Reshaping a nanobody against the CBS domain protein MJ0729

A lone tryptophan, the only one in the target sequence, sat on a strand at the nanobody's binding site on MJ0729, a CBS domain-containing protein from Methanococcales. The rest of the site mixed oily leucines and isoleucines with acidic side chains and exposed backbone. Every structure and every effect on binding described here came from computation, and none was measured in an experiment.

The target sequence was: MMIMKVKEVMNKDFIKISPNDIGGEVVQTLYKEKKNYAPVIEDGKLVGWITALDLLIGCKHSKIEDLMLLIDEIKILKENDEVTDELIDEIIKNEDIAYPVINDRDEVVGTLSVFDLLKYYKNR

The starting nanobody, numbered sequentially rather than by an antibody scheme, was: QLQLVESGGGLVQAGGSLRLSCTASGSVAQMGWFRQGPGKEREFVAYIYVKRGKIYYADSVKGRFTISRDNAKNTLYLQMNSLKSEDTAVYYCAAEALYNPGLLVWGKGTRVTVSS

Folding the sequences together gives this model.
């Protein structure tokens, strides 16, 4: 029984943030889009991860690069990874977060959250 | 599952000092302290980015409170000096887990009461 791939479930309509963006402006973007997180992207590539908490703690004039989680501090999925039972269990345990999804060129192609799993199973 | 356990709260006279501790059960990217006073919203107190060592303080506590971390014990400290009655609150430890972006975990809180 073949397990589906991350690219089949992921959200392709994600917010894109630049490391040079300003915290106060990004707060407004996340609020408008009803998101608590976003990938930080430079030249299409993942360079970090920003959360609503980081934006509330930092100065509103701080650059995103000073507030973001670094690549070696986050879990990153590949678009061709299988959505195994182990991955599903991990996603369920870590409620209300998302994972950045990259392709073989390290370009951000989506995000994956428990919400995306629910949408997939609802529509099967 | 990342868990946070605070300790060190208590009753102290104004002008006194108190040290709070928070131990994490797993790896964290960032840790900090928040507090909620009677009838108030939860507010930021102090925060540290673990890998970079960058520290932020709320204006109301700058110069009086010091955040620090013992990485070997996975423990965060808040040294509170020159305490004021306004510092009376439940103090909550918070952390963002390493490798689980956006996962914010809270401790149960430890009560600090500053008497006149």
């Amino acid at each position: 029984m073949m397990i589906m791939k991350v690219k089949e479930v992921m959200n392709k309509d994600f917010i894109k943030i630049s490391p040079n963006d300003i915290g106060g402006e990004v707060v407004q973007t996340l609020y408008k889009e009803k998101k608590n997180y976003a990938p930080v992207i430079e030249d299409g590539k993942l360079v970090g991860w920003i959360t609503a908490l980081d934006l509330l703690i930092g100065c509103k004039h701080s650059k995103i690069e000073d507030l973001m989680l670094l690549i070696d501090e986050i879990k990153i999925l590949k678009e061709n990874d299988e959505v195994t039972d182990e991955l599903i269990d991990e996603i369920i345990k870590n409620e209300d977060i998302a994972y950045p999804v990259i392709n073989d060129r390290d370009e951000v192609v989506g995000t994956l959250s428990v919400f995306d799993l629910l949408k997939y199973y609802k529509n099967r | 599952q990342l868990q946070l356990v605070e300790s060190g709260g208590g009753l102290v006279q104004a002008g006194g000092s108190l040290r709070l501790s928070c131990t994490a059960s797993g790896s964290v990217a960032q840790m900090g302290w928040f507090r909620q006073g009677p009838g108030k919203e939860r507010e930021f107190v102090a925060y540290i980015y673990v890998k970079r060592g960058k520290i932020y303080y709320a204006d109301s506590v700058k110069g009086r409170f010091t955040i620090s971390r013992d990485n070997a014990k996975n423990t965060l400290y808040l040294q509170m000096n020159s305490l004021k009655s306004e510092d009376t609150a439940v103090y909550y430890c918070a952390a963002e887990a390493l490798y689980n972006p956006g996962l914010l975990v809270w401790g149960k809180g430890t009560r600090v009461t500053v008497s006149s």

In the starting model, the binder's third variable loop, CDR3, laid Pro101 against that tryptophan, target Trp49, and paired the backbone of Tyr99 with the target's backbone. From CDR2, Lys51 formed a salt bridge with target Asp72, while Arg52 rested on target Leu70. From CDR1, Gln30 reached target Asp54 and Leu69. Each candidate was built from the best design so far, called the reference, and compared with it.

The first candidate carried G102Q in CDR3, and its predicted binding was weaker. Binder Gly102 had only grazed target Trp49, Thr51 and Ile97. With glutamine, the model could not place the binder reliably, so a lack of room for a side chain was only a possible explanation. Glycine was kept.

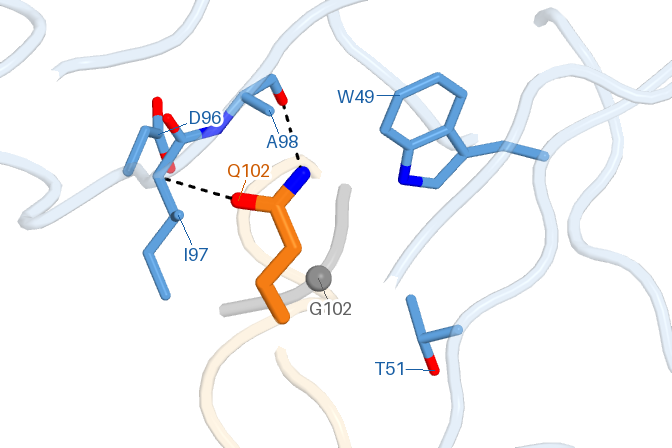
G102Q is shown near target Trp49, Thr51 and Ile97, with the old residue in gray, the new in orange and the target's residues in blue. Throughout, dashed lines are the polar contacts of just the one model drawn; the text counts only contacts that most of the models share.

With E96T, near the start of CDR3, predicted affinity rose. Binder Glu96 had hydrogen-bonded to target Thr51 and leaned on Leu53, but it also held a negative charge close to target Asp54. Threonine merely brushed Leu53, and binder Ala29 lost its contact with target Glu73. Relief of charge repulsion probably outweighed these losses. This candidate became the reference.

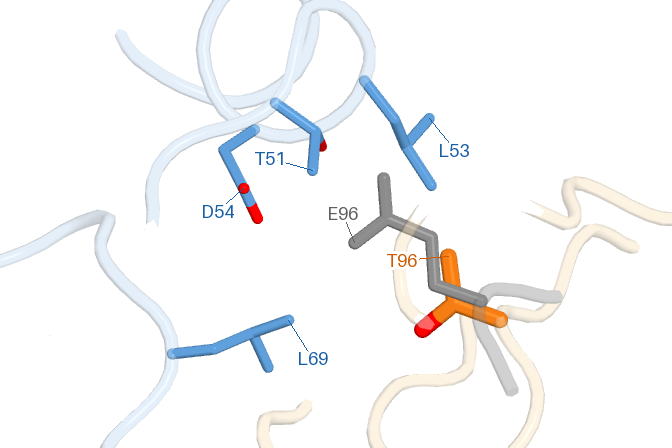
E96T is shown with target Thr51, Leu53, Asp54 and Leu69.

The change V50I in CDR2 left predicted affinity about the same. Neither valine nor the slightly larger isoleucine made lasting contact with the target. Binder Tyr56 picked up a contact with target Leu67, to no evident benefit, and the reference stayed as it was.

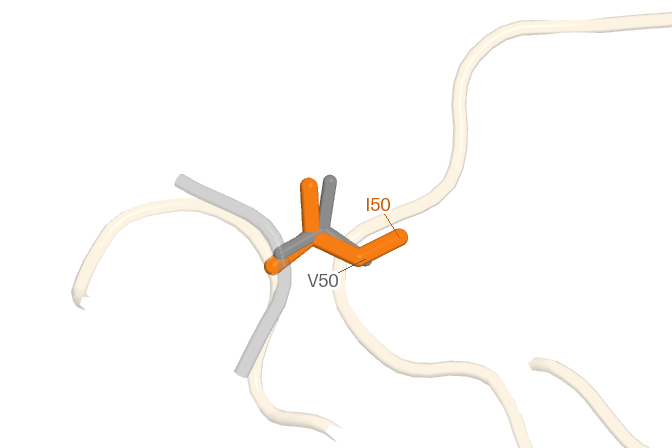
V50I is shown with no target residue close enough to be drawn.

Combining Q30R and Y49L made little difference to predicted binding. At binder position 30, arginine turned a hydrogen bond with target Asp54 into a salt bridge and still lay against Leu69. At binder position 49, leucine kept tyrosine's contact with target Leu67 but, having no hydroxyl, lost the hydrogen bonds to Asp54 and the Leu67 backbone. Gains and losses may have cancelled, and neither change was retained.

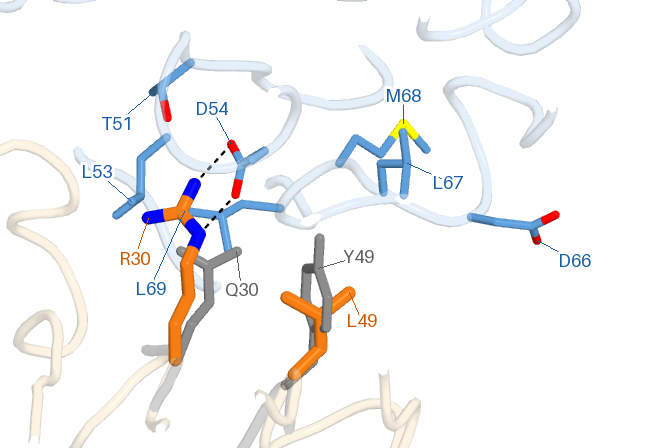
Q30R and Y49L are shown with target Asp54, Leu67 and Leu69.

A candidate with R52G and Y99A was far less likely to bind, by the model. Binder Arg52 had touched target Leu70 and hydrogen-bonded to the Met68 backbone, while binder Tyr99 had covered target Glu73 and Ile74 and bonded to the Glu73 backbone. Stripping both large side chains left no dependable model of the complex. The blame could not be divided, and the pair was dropped.

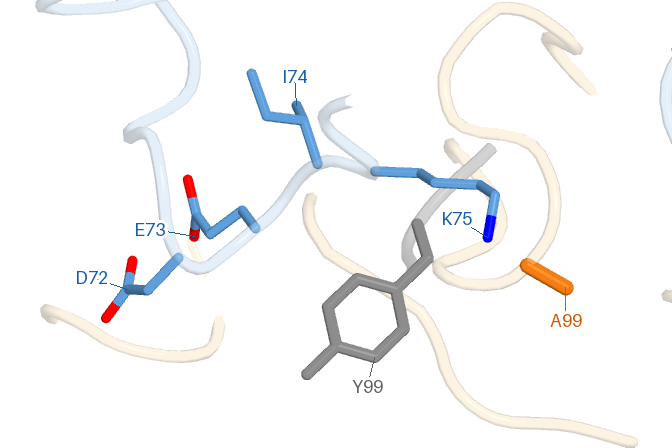
Y99A is shown laid onto the earlier design's pose, beside target Glu73, Ile74 and Lys75.

Predicted affinity fell with T96Y. Where binder Thr96 had hardly reached the target, tyrosine met target Thr51, Ala52 and Leu69 and hydrogen-bonded to the Ala52 backbone. Elsewhere, however, binder Gln30 lost its bond to target Asp54, binder Phe34 left target Leu53, and binder Phe44 moved from target Ile57 to Gly58 and Cys59. The ring seemed to gain its contacts at its neighbors' expense, and threonine stayed.

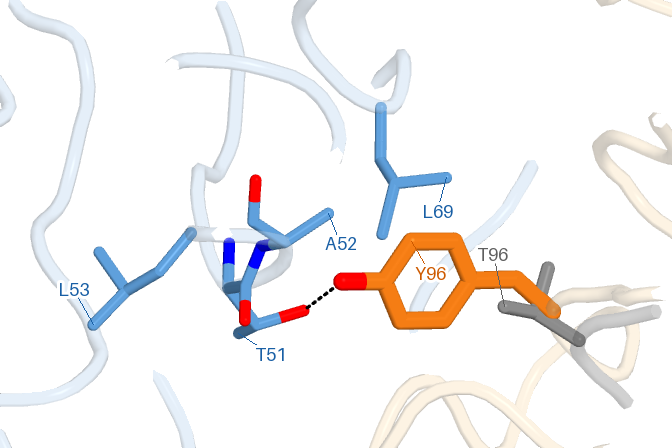
T96Y is shown with target Thr51, Ala52, Leu53 and Leu69.

The next candidate, Y56K, had much lower predicted affinity. Binder Tyr56, just beyond CDR2, had lain against target Ile57 and Asp66 and hydrogen-bonded to the Asp66 backbone. Lysine offered a charge complementary to that aspartate, yet no trustworthy arrangement emerged. The broad aromatic surface probably mattered more than charge, and the change was rejected.

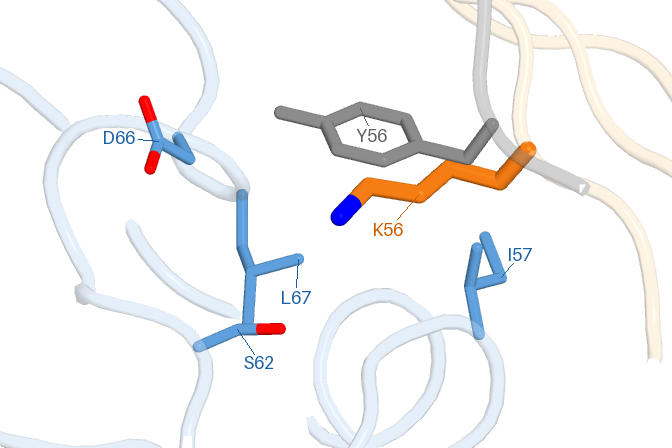
Y56K is shown with target Ile57, Ser62, Asp66 and Leu67.

When Y56A was paired with L98T, predicted affinity decreased sharply. The changes removed the ring that had rested on target Ile57 and Asp66 and shortened the CDR3 side chain that had touched target Glu73. The binder's placement became uncertain. The result fitted a need for tyrosine at binder position 56, although either change could have been responsible, and neither was kept.

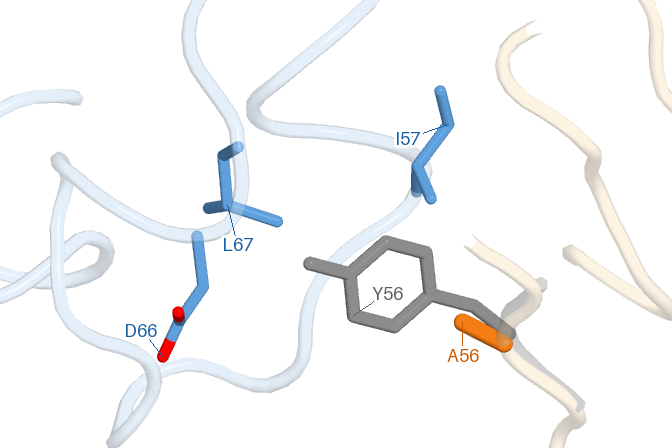
Y56A is shown laid onto the earlier design's pose, beside target Ile57, Asp66 and Leu67.

Together, V50I and R52N gave weaker predicted binding. No reliable complex was obtained, but because V50I alone had been neutral, suspicion fell on R52N. Asparagine, being short and polar, may have been unable to reproduce arginine's contact with target Leu70 or its reach to the Met68 backbone. The reference was unchanged.

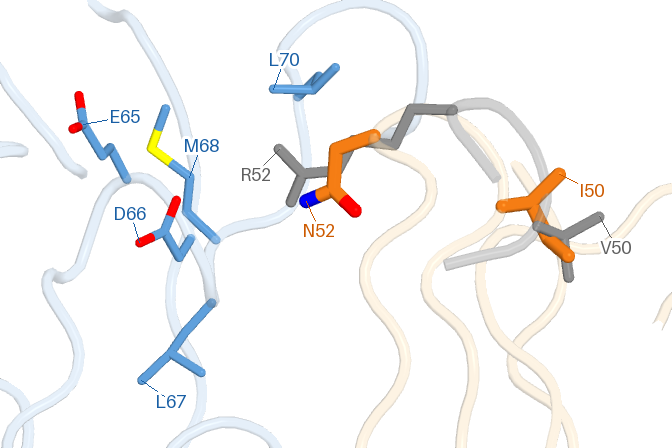
R52N and V50I are shown with target Glu65, Met68 and Leu70.

The candidate bearing R52H and Y56I was less likely to bind, by the model. Binder His52 touched target Leu70 and Glu73 and hydrogen-bonded to Asp72, giving up the bond to the Met68 backbone. Binder Ile56 only skimmed target Asp66 and Leu67, without tyrosine's close fit or hydrogen bond. Binder Tyr49 also lost its bond to target Asp54. Neither change could be singled out, and both were discarded.

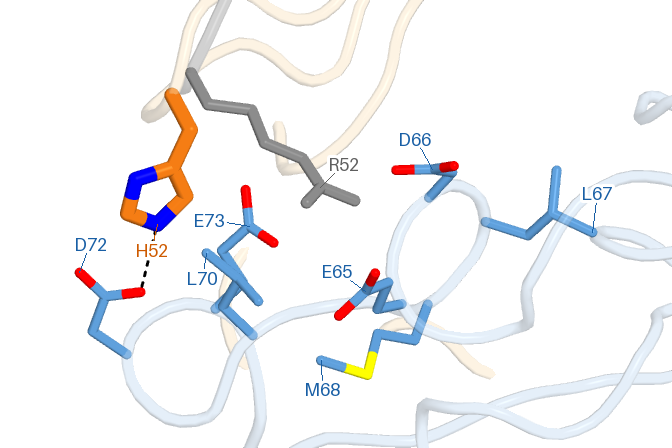
R52H is shown with target Met68, Leu70, Asp72 and Glu73.

With R52Y alone, predicted affinity fell steeply. The model found no convincing placement, so nothing showed what became of arginine's contacts with target Met68 and Leu70. A wide, rigid ring may have fitted poorly where a slender, flexible chain had lain. Arginine remained.

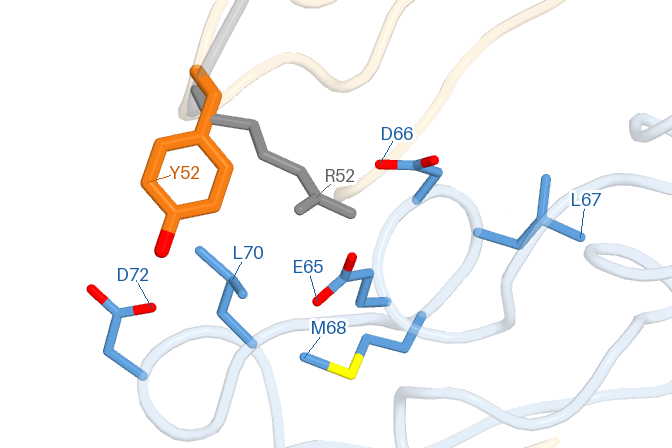
R52Y is shown laid onto the earlier design's pose, beside target Met68, Leu70 and Asp72.

Introducing G102R lowered predicted affinity. In the reference, binder Gly102 made only glancing contact with target Ile97, and with arginine the geometry of the complex was unresolved. As with glutamine, the result suggested that this part of CDR3 depended on glycine's small size or backbone freedom. The change was set aside.

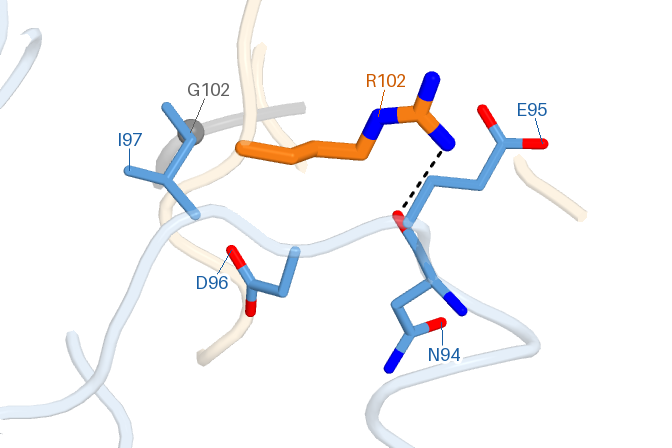
G102R is shown with target Asn94, Glu95, Asp96 and Ile97.

The next candidate joined Y49S to V50I, and predicted binding was much stronger. Binder Tyr49 had hydrogen-bonded to target Asp54 and the Leu67 backbone and pressed against Leu67, whereas neither Ser49 nor Ile50 kept any steady hold on the target. Instead, the whole binder shifted. Its Gln30 exchanged target Asp54 for the Leu67 backbone, its Phe34 moved from target Leu53 to Asp54, its Ala29 regained target Glu73, and its Phe44 left target Ile57.

Removing the bulky ring plausibly let the binder settle into a better position, which the still sizeable leucine tried earlier may not have allowed. The neutral result for V50I alone pointed to Y49S, although cooperation between them was not excluded. Both changes joined E96T in the new reference.

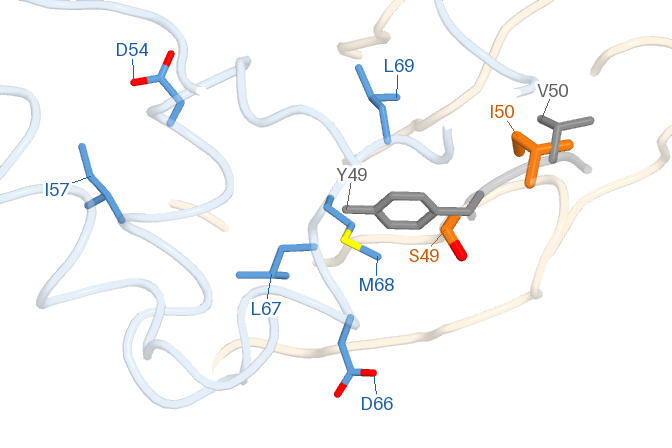
Y49S and V50I are shown with target Asp54, Ile57, Leu67 and Leu69.

Predicted affinity decreased when G102N and L104G were made together in CDR3. Binder Asn102 preserved the backbone hydrogen bond that glycine now made to target Thr51. Binder Gly104, however, lost leucine's contact with target Ala52, and binder Thr96 came away from target Leu69. Lost nonpolar contact was a reasonable explanation, but a cost from replacing Gly102 was also possible. Neither change went forward.

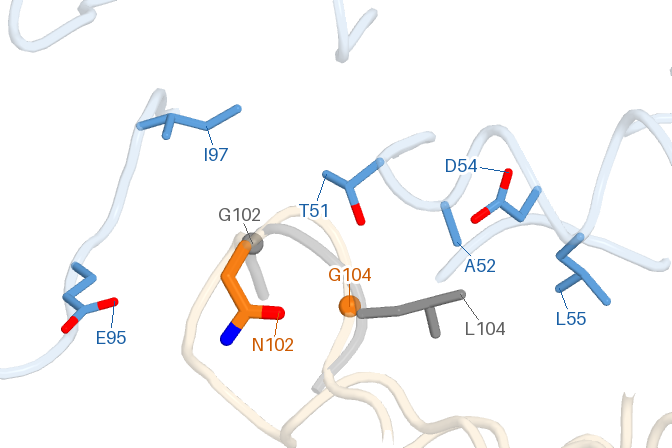
G102N and L104G are shown with target Thr51, Ala52 and Ile97.

The change K51Y made the binder far less likely to bind, by the model. Binder Lys51 had lain along target Asp72 and formed a salt bridge with it. The uncharged tyrosine scarcely reached target Glu73, and the binder changed position. The charge pair had probably anchored CDR2, and lysine was retained.

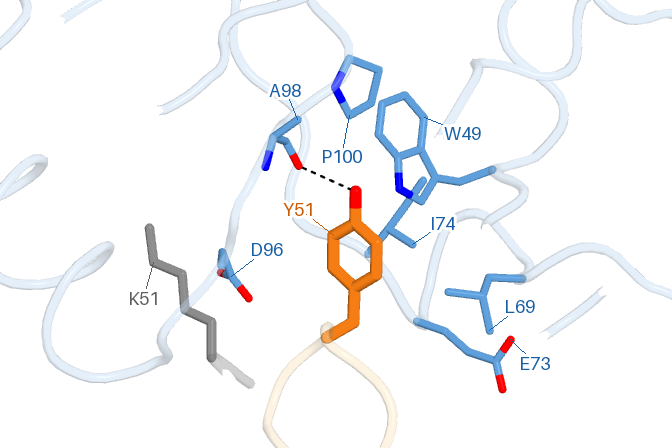
K51Y is shown with the old binder laid onto the new pose, near target Trp49, Leu69, Glu73 and Ile74.

For Q30R on its own, predicted binding was much weaker. Binder Gln30 had been hydrogen-bonding to the backbone of target Leu67 and touching Leu69, and with arginine no credible complex was found. Arginine had been tolerated alongside Y49L, but position 30 then engaged target Asp54. After the shift, it apparently faced a spot better suited to a shorter, neutral amide. Glutamine stayed.

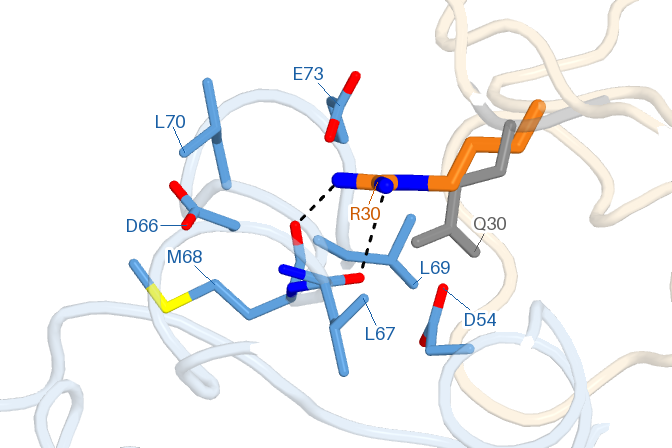
Q30R is shown with target Asp54, Leu67 and Leu69.

At the same position, Q30Y gave lower predicted affinity. Tyrosine kept the contact with target Leu69 and added Ala52 and Leu55, but lost glutamine's hydrogen bond to the Leu67 backbone. The added nonpolar contact did not seem to repay that loss, and the reference stood.

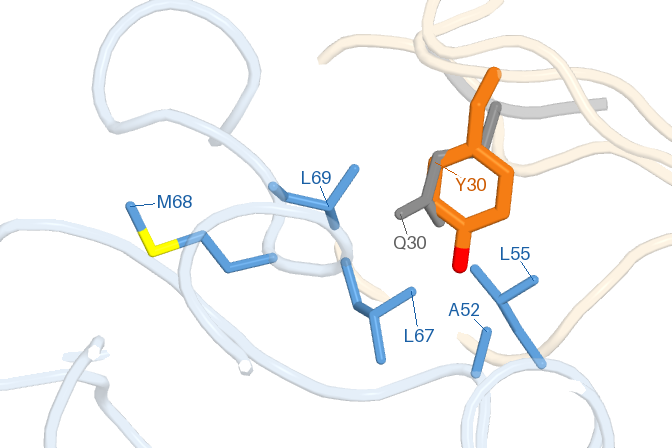
Q30Y is shown with target Ala52, Leu55, Leu67 and Leu69.

With R52L, predicted affinity was essentially unchanged. Leucine gave up arginine's hydrogen bond, by then to the backbone of target Glu65, but stayed against Leu70. Binder Lys51 also gained contact with target Leu70, and binder Tyr99 with target Lys75. In this arrangement, an aliphatic chain seemed sufficient at position 52, even without a charge. The change offered no advantage and was not adopted.

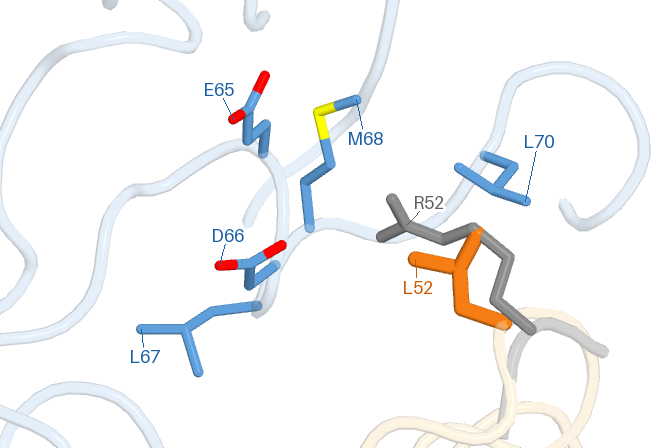
R52L is shown with target Glu65, Met68 and Leu70.

The best design overall carried E96T, Y49S and V50I. Its predicted binding was much stronger than that of the starting nanobody, and its interface was modelled with confidence.

Its sequence was: QLQLVESGGGLVQAGGSLRLSCTASGSVAQMGWFRQGPGKEREFVAYISIKRGKIYYADSVKGRFTISRDNAKNTLYLQMNSLKSEDTAVYYCAATALYNPGLLVWGKGTRVTVSS

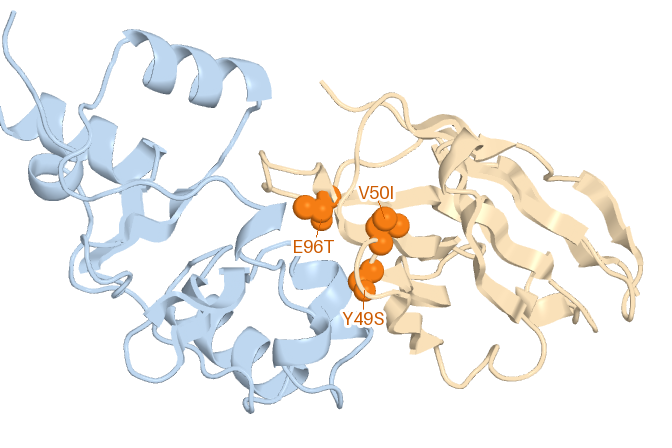
The whole final complex is shown with the target in pale blue, the binder in pale orange and the side chains changed by E96T, Y49S and V50I as orange spheres.

The predictions favored a binder that met the target's acidic residues selectively: lysine at binder position 51 for target Asp72, but a small, uncharged residue at 96, where glutamate had sat near target Asp54. They favored glutamine at binder position 30 for the target's Leu67 backbone, arginine or leucine at 52 against target Leu70, and tyrosine at 56 beside target Asp66. In the final CDR3, Leu98 and Tyr99 lay on target Glu73, Pro101 on target Trp49 and Leu104 on target Ala52, although none was tested singly.

The predictions also favored leaving room, with glycine at binder position 102 and, alongside Ile50, a small serine at 49. What they argued against was an aromatic ring at binder position 30, 51, 52 or 96, the loss of Tyr56, or a positive charge added merely because the target was acidic.